Target, a bacterial GAF domain-containing protein: MIKPPTPANEAARLEALRQYGILDTDPEETFNDLTRLAAYICGTPIALISLIDQHRQWFKAREGMDAEETARDISFCAHALMDHMPLIVRDAMQDERFADNPLVTSEPHIRFYAGAPLISPEGFAIGTLCVIDRIPRDLTPEQVAALRMLGRQVMTQLELRRDLAYTSRALEKHKKAEEELRARLSQNG

Starting binder, a 67-residue minibinder: RKISKSKLRLAKLLIQIVANEDPEVAERLRGEDIEEMTAEEVKRAFRENKIDNIPVQGGFFEDMLDD

Structure prediction before any mutation:
Amino acid sequence: MIKPPTPANEAARLEALRQYGILDTDPEETFNDLTRLAAYICGTPIALISLIDQHRQWFKAREGMDAEETARDISFCAHALMDHMPLIVRDAMQDERFADNPLVTSEPHIRFYAGAPLISPEGFAIGTLCVIDRIPRDLTPEQVAALRMLGRQVMTQLELRRDLAYTSRALEKHKKAEEELRARLSQNG
Amino acid sequence: RKISKSKLRLAKLLIQIVANEDPEVAERLRGEDIEEMTAEEVKRAFRENKIDNIPVQGGFFEDMLDD
């Protein structure tokens, strides 16, 4: 097993990830739907939205898998952060990076992995949308293109989610300020 | 026959994503309310608006009319 390399500007990458406020949040249908589409389109039993934190990969969406996270050092997705093209592993048992990886030799017994990196507007790879199978296989060019398209949609949803949270907090602060001012004016006449 | 609400919702989501990515698809769907499409309208959108180049053919749409 080969440990995944660390991307350039790792500290900035981790800050970009944290600014989405997505880690350790509850499941959300928006993201679950994107993994369901990825699994269906690629014909795989497993699809994940995986976010690569400092020491772990954490799953915002999980189709066909029960684990909520793993160590970063054993992740396939951490290897996919190194460029902006999908990482395709046709048979993990034939790949020196993964052949003795615990996720291959034990549950879920990964044989096939395809991961499209999730690229922020600033260019940081914060995770992947990936599909996984327990048998060796490949994807057609059309399936790869669809996986990349869905990965871009994951990023769009992360951006929208963050912007909505910011707007909602700003509105709540404004409402509280108005209530406090009104209360002061009523007391002072 | 029962229509899977979850598969219809996923099909509509896919139509929206493809329209966001492809200006020709967006123009063909101009003025359509994707959220209000029926299952038959969704099937037509895939066939008539050239959304069929996404590899969701076969079981995906047949399962929308699952008995």

The site is mostly helical. One stretch of the target presents Glu29, Asp33, Arg36, Leu37, Tyr40 and Ile41, and another presents Glu142, Gln143, Met149, Arg152 and Gln153, so nonpolar side chains sit among charged and polar ones. The binder lays its first helix across this surface, from Arg9 to Glu21, and adds Pro55, Val56 and Phe60 from a loop near its C-terminus.

All structures and binding outcomes here are computed, not measured. Each design makes one substitution in the parent sequence, meaning the best binder found up to that point.

## Design 1: I17A

Set against the parent sequence, the I17A variant is about equal in predicted binding. The binder's Ile17, in the first helix, rests against the target's Met149 and Gln153, and alanine still reaches both. Elsewhere, binder Leu13 picks up target Leu34, while binder Gln57 meets Gly43 and forms a backbone-to-backbone hydrogen bond with Tyr40. These gains may offset the lost bulk. Ile17 stays.

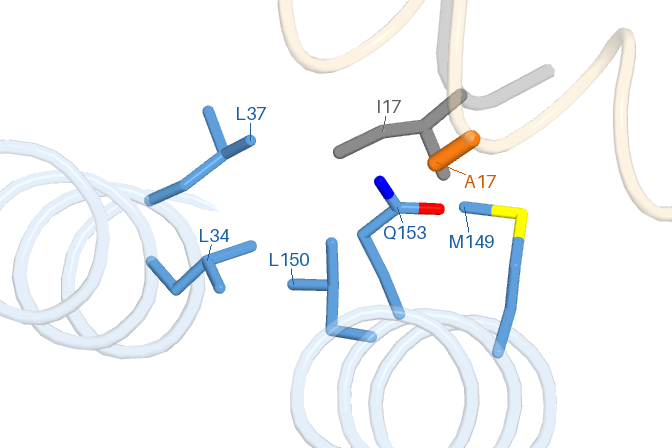
I17A near Met149, Leu150 and Gln153, with the old side chain in gray, the new one in orange and target residues in blue. In every panel, a dashed line is a polar contact in that particular model; the text goes by what most predictions agree on, which may be fewer bonds.

## Design 2: E21L

Following E21L, the target is predicted to be bound far more weakly. The binder's Glu21, further along the same helix, lies against target Met149 and forms a salt bridge with Arg152. With leucine, the binder cannot be placed reliably, so there are no new contacts to read. Leucine could suit a methionine neighbor but cannot pair with arginine, which suggests the charge matters. Glu21 is kept.

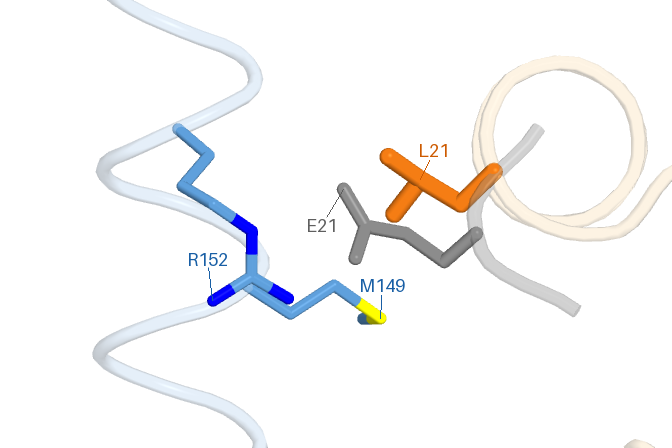
E21L with the target's Met149 and Arg152.

## Design 3: R9T

I'd call R9T a loss for predicted binding. Arg9, early in the binder's helix, forms salt bridges with the target's Glu29 and Asp33, although it also sits near the like-charged Arg36. Threonine is short and neutral and makes no consistent contact. Relieving the repulsion apparently does not pay for giving up the acidic partners, and Arg9 stays.

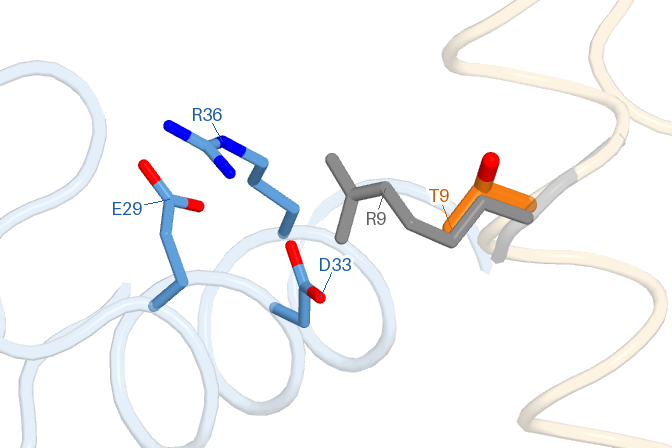
R9T with the target's Glu29, Asp33 and Arg36.

## Design 4: P55V

The modelled interface after P55V is plausibly more stable. Pro55, in the binder's loop, leans on the target's Glu142 and Gln143, whereas valine has no lasting partner, so direct contacts don't explain the gain. Replacing proline frees the backbone and restores an amide hydrogen, which might let the loop settle differently. P55V is carried into the parent sequence.

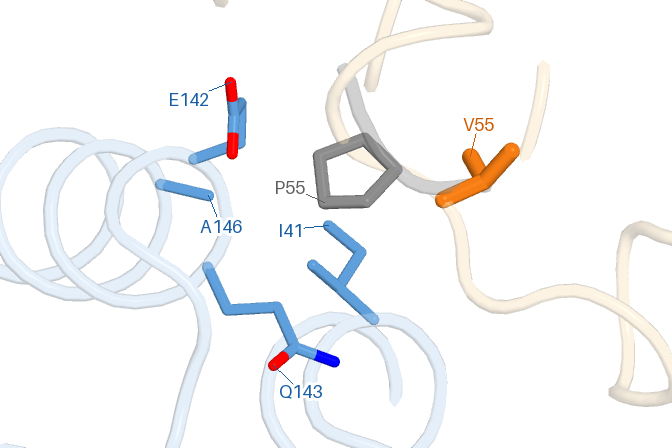
P55V with the target's Ile41, Glu142, Gln143 and Ala146.

## Design 5: L14I

Once L14I is in the sequence, predicted affinity is lower. In the current parent sequence, the binder's helical Leu14 sits against target Ile41, while isoleucine meets Leu37 instead. The isomers are similarly hydrophobic, so shape is the likely issue: isoleucine branches closer to the backbone and places its bulk differently. Leu14 is retained.

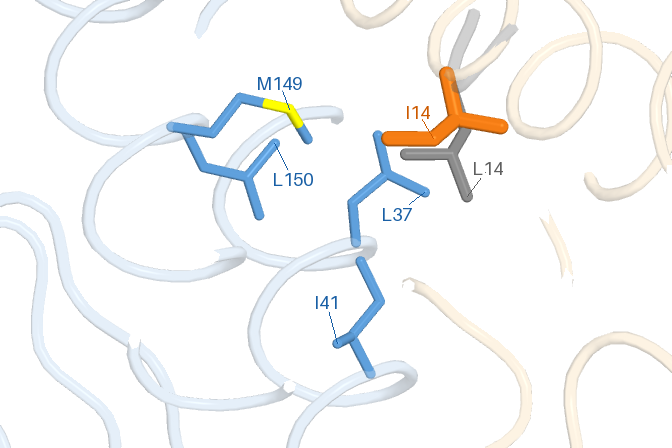
L14I with the target's Leu37, Ile41, Met149 and Leu150.

## Design 6: V56I

Engineered into the parent sequence, V56I roughly preserves predicted binding. The binder's loop residue Val56 touches target Ile41 in the starting complex, but has no persistent contact now that P55V is present. Isoleucine finds none either, so its extra carbon seems to add nothing at the interface. Val56 stays.

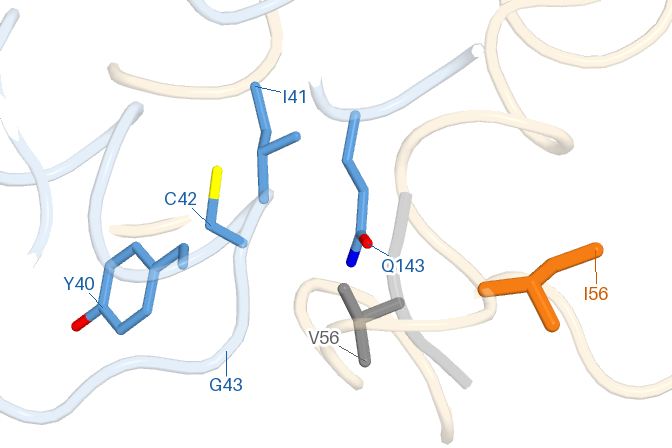
V56I with the target's Tyr40, Ile41, Cys42, Gly43 and Gln143.

## Design 7: K7H

The K7H variant is hard to tell from the parent sequence in computed binding. Lys7 belongs to the binder's first helix but does not consistently reach the target. Histidine just grazes the target's Tyr40. Aromatic rings can interact favorably, but so glancing an encounter probably contributes little, and the substitution is not adopted.

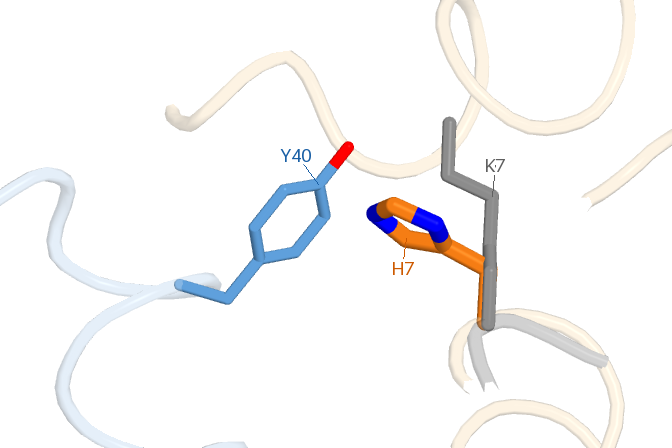
K7H with the target's Tyr40.

## Design 8: I17V

With I17V, the target is expected to be bound about as well as before. Valine keeps the binder's contacts with target Met149 and Gln153 and also touches Leu150. Together with the alanine result, this suggests that a smaller nonpolar side chain can serve here in these backgrounds. With no clear gain, Ile17 remains.

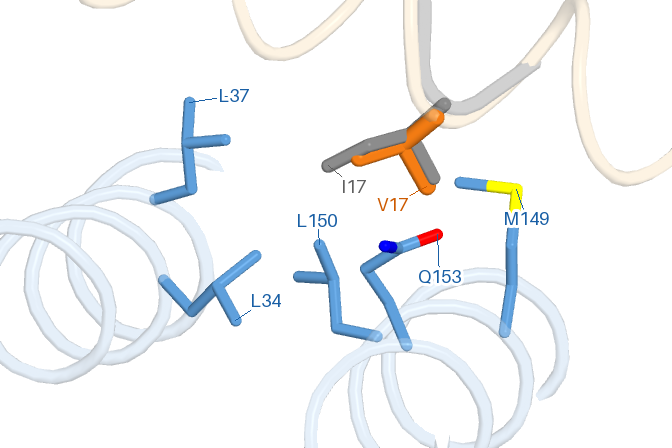
I17V with the target's Leu37, Met149, Leu150 and Gln153.

## Design 9: V56L

I'd call V56L neutral for predicted binding. Leucine is longer than valine and branches further out, yet at this position in the binder's loop neither holds a contact with the target. As with isoleucine, changing the shape of an unengaged side chain appears to matter little. The parent sequence is unchanged.

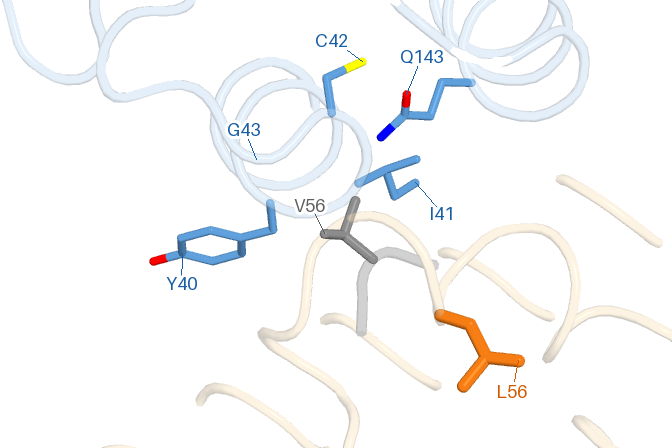
V56L with the target's Tyr40, Ile41, Cys42, Gly43 and Gln143.

## Design 10: F60W

After F60W, the computed interface is plausibly as stable as before. Phe60, in the binder's loop, lies against the target's Tyr40, and tryptophan does the same. The larger ring system is accommodated but recruits no new partner, which may be why it brings no advantage. Phe60 is kept.

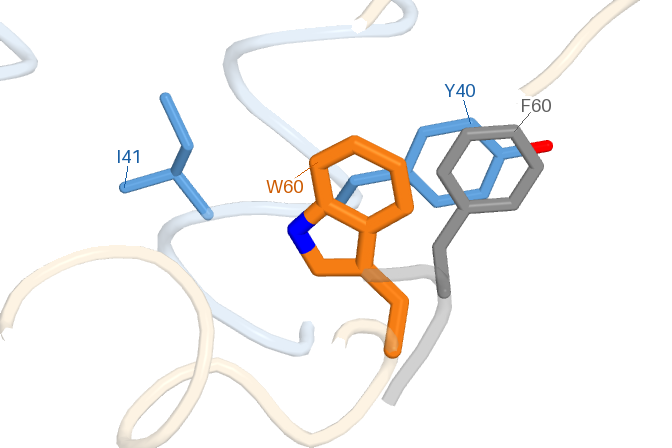
F60W with the target's Tyr40 and Ile41.

## Design 11: L10K

With L10K in place, predicted affinity is much lower. The binder's helical Leu10 nestles among the target's Asp33, Arg36, Leu37 and Tyr40. Lysine gains a salt bridge with Asp33 and still touches Arg36, but it loses Leu37 and Tyr40 and brings its positive charge close to that arginine. The new ion pair evidently cannot make up for lost nonpolar packing and added repulsion. Leu10 stays.

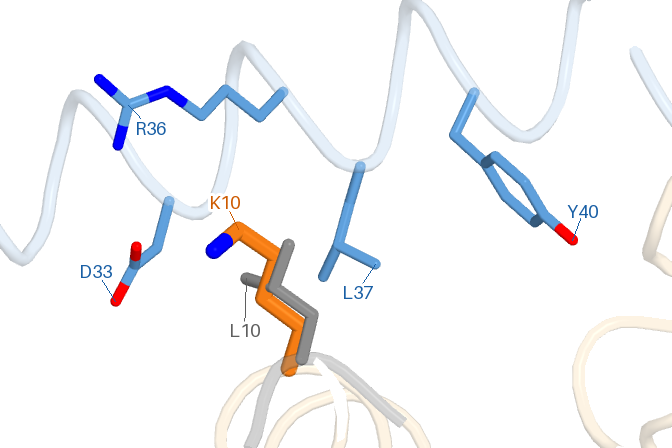
L10K with the target's Asp33, Arg36, Leu37 and Tyr40.

## Design 12: F60L

Introduced into the parent sequence, F60L leaves predicted binding about where it is. Leucine in the binder's loop meets target Tyr40 just as phenylalanine and tryptophan do. The contact therefore seems not to depend on ring stacking, and a sizeable hydrophobic group may be enough. Phe60 remains.

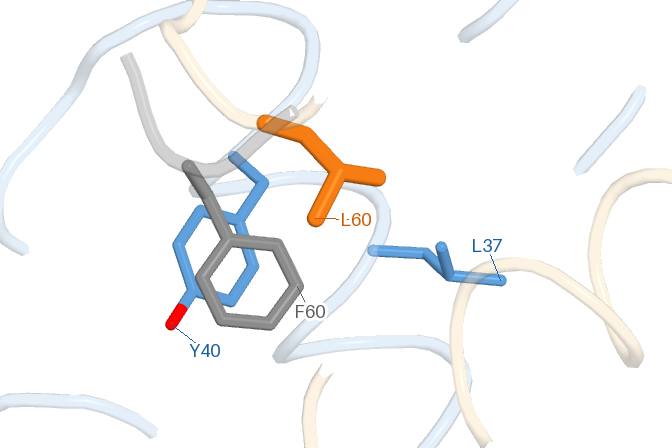
F60L with the target's Leu37 and Tyr40.

## Design 13: I17H

Compared with the parent sequence, the I17H variant is far inferior in predicted binding. Isoleucine holds this part of the binder's helix against target Met149 and Gln153, but with histidine no trustworthy bound arrangement emerges. Since alanine and valine are tolerated, the likely problem is fitting a broad, polar ring into a largely nonpolar space. The substitution is dropped.

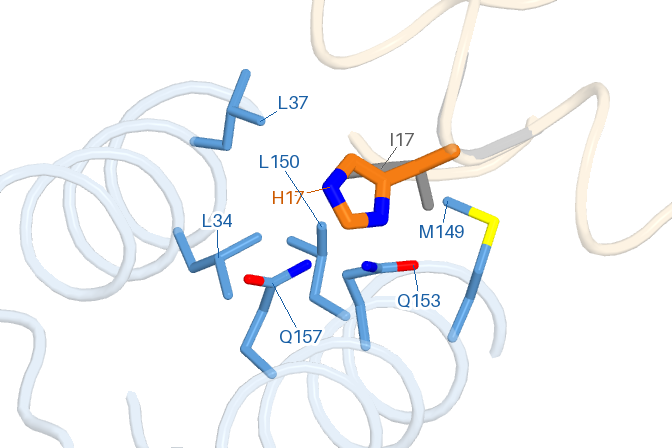
I17H, with the variant laid onto the parent sequence's pose, near the target's Leu37, Met149, Leu150 and Gln153.

## Design 14: L14K

Following L14K, the target is expected to be bound much less well. The binder loses the leucine that meets target Ile41, and the variant's position on the target becomes uncertain. A charged amine would be costly to bury against such a hydrophobic surface. Taken with L14I, this suggests the position is sensitive to both polarity and shape. Leu14 stays.

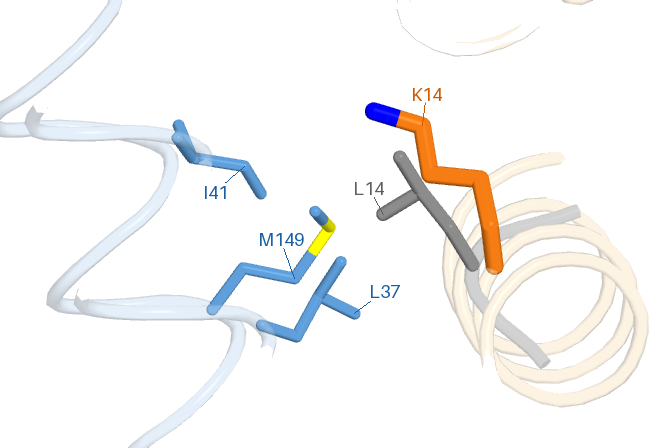
L14K with the target's Leu37, Ile41 and Met149.

## Design 15: E21W

I'd call E21W a heavy loss for predicted binding. The binder shifts on the target, and tryptophan lands against Glu142, giving up the glutamate's contact with Met149 and its salt bridge with Arg152. Binder Val55 gains target Ile41, but binder Leu10 leaves Tyr40, and Arg9 loses its salt bridge with Glu29 while also moving away from Arg36. Both hydrophobic replacements fare badly, so Glu21 may help hold the helix in register. It is retained.

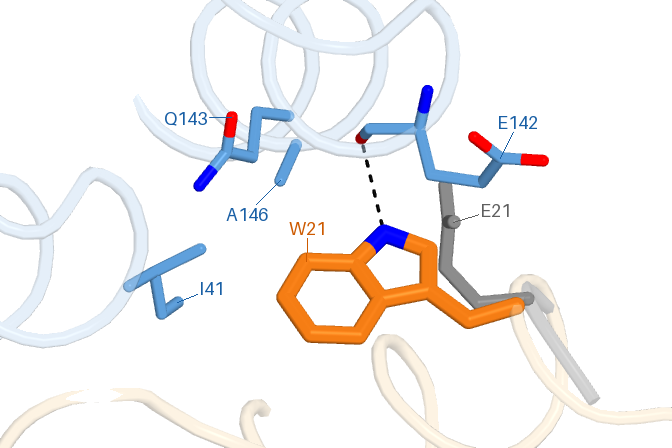
E21W, with the old binder laid onto the new pose, near the target's Ile41, Glu142, Gln143 and Ala146.

## Design 16: M64I

The predicted interface after M64I is plausibly more stable. Position 64 lies in the binder's C-terminal loop, and neither methionine nor isoleucine keeps in touch with the target, so its contacts offer no explanation. The stiffer, branched side chain may act indirectly on how the loop sits. M64I joins P55V in the parent sequence.

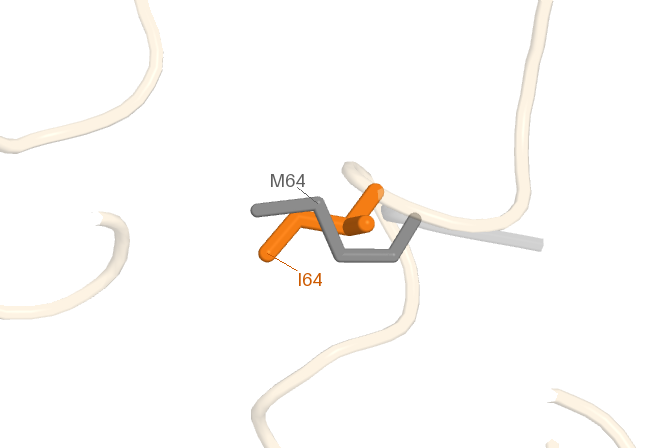
M64I, with no target residue close enough to be drawn.

## Design 17: K7H

Once K7H is added to this updated parent sequence, predicted affinity falls. As before, the binder's Lys7 has no regular partner and histidine only brushes target Tyr40. Binder Leu10 also gains a contact with target Arg36. These changes don't account for the decline, but a substitution that is neutral in one background clearly need not be in another. Lys7 stays.

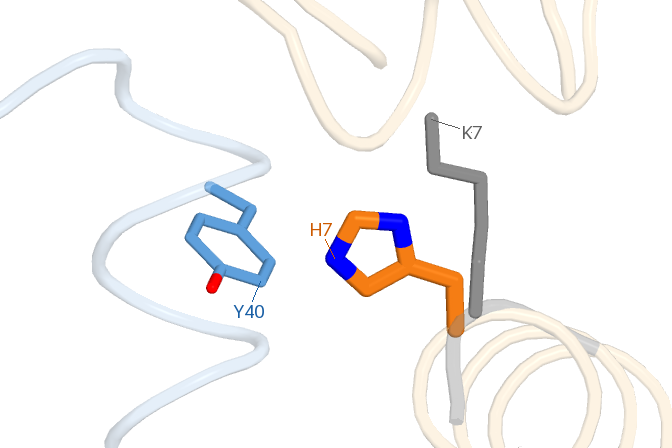
K7H in the binder carrying M64I, with the target's Tyr40.

## Design 18: I17V

Built into the same parent sequence, I17V loosens predicted binding. The binder's Ile17 now reaches target Leu150 as well as Met149 and Gln153, and valine loses Leu150. This reverses design 8, where valine is the one that reaches it and the outcome is neutral. Isoleucine's extra carbon seems to count once the surrounding fit lets it make that contact. Ile17 is kept.

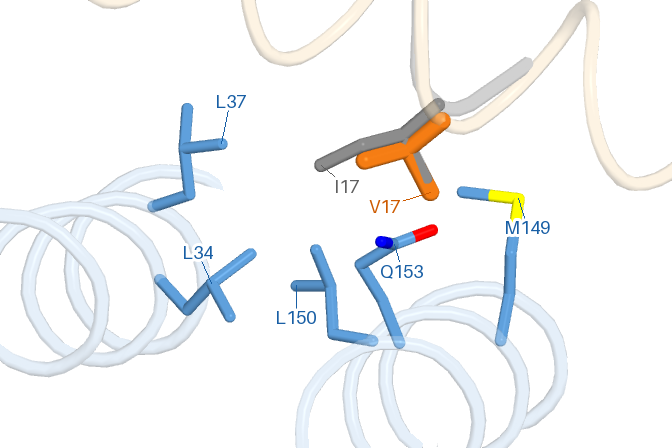
I17V in the binder carrying M64I, with the target's Leu37, Met149, Leu150 and Gln153.

## The resulting binder

The best design overall carries P55V and M64I: RKISKSKLRLAKLLIQIVANEDPEVAERLRGEDIEEMTAEEVKRAFRENKIDNIVVQGGFFEDILDD

Its predicted binding is far better than that of the starting binder, and its interface is modelled with confidence. Neither new side chain has a sustained contact with the target, but the complex shows contacts absent at the start. Binder Asn20 hydrogen-bonds to target Gln153, and in the binder's loop Ile54 meets Ala146 and Phe61 meets Leu37. No design tests these individually.

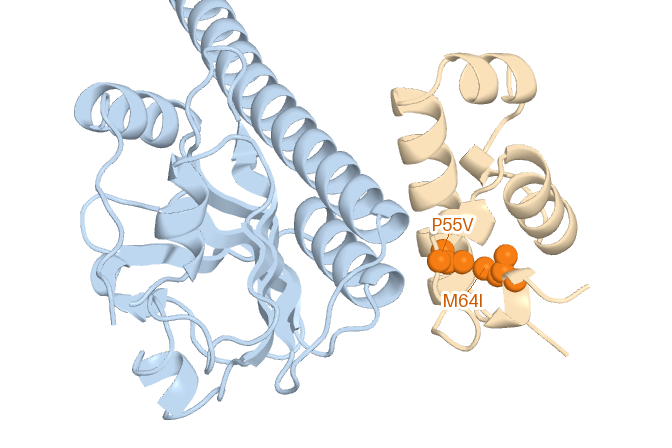
The whole final complex, with the target in pale blue, the binder in pale orange and the side chains that differ from the start as orange spheres.

## What this target wants

The predictions favor a helix with a nonpolar middle and a complementary charge at each end of its contact face. On the binder, that means Arg9 for the target's Glu29 and Asp33, and Glu21 for its Arg152. Between them, they favor Leu10 against Asp33 and Tyr40, Leu14 against Leu37 and Ile41, and Ile17 against Met149, Leu150 and Gln153. Smaller nonpolar residues pass at position 17 in earlier backgrounds, but isoleucine beats valine in the best one. Binder Leu13 and Val18 complete this face, though neither is varied.

The binder's loop is more forgiving. Position 60 accepts phenylalanine, tryptophan or leucine against target Tyr40, and position 56 accepts valine, isoleucine or leucine. Val55 and Ile64 are favored, probably for indirect reasons.

The predictions argue against lysine at binder positions 10 and 14, isoleucine at 14, histidine at 17 and, in the best background, histidine at 7. Above all, they discourage putting charge into the nonpolar middle, or trading the charges at 9 and 21 for side chains that cannot form their salt bridges.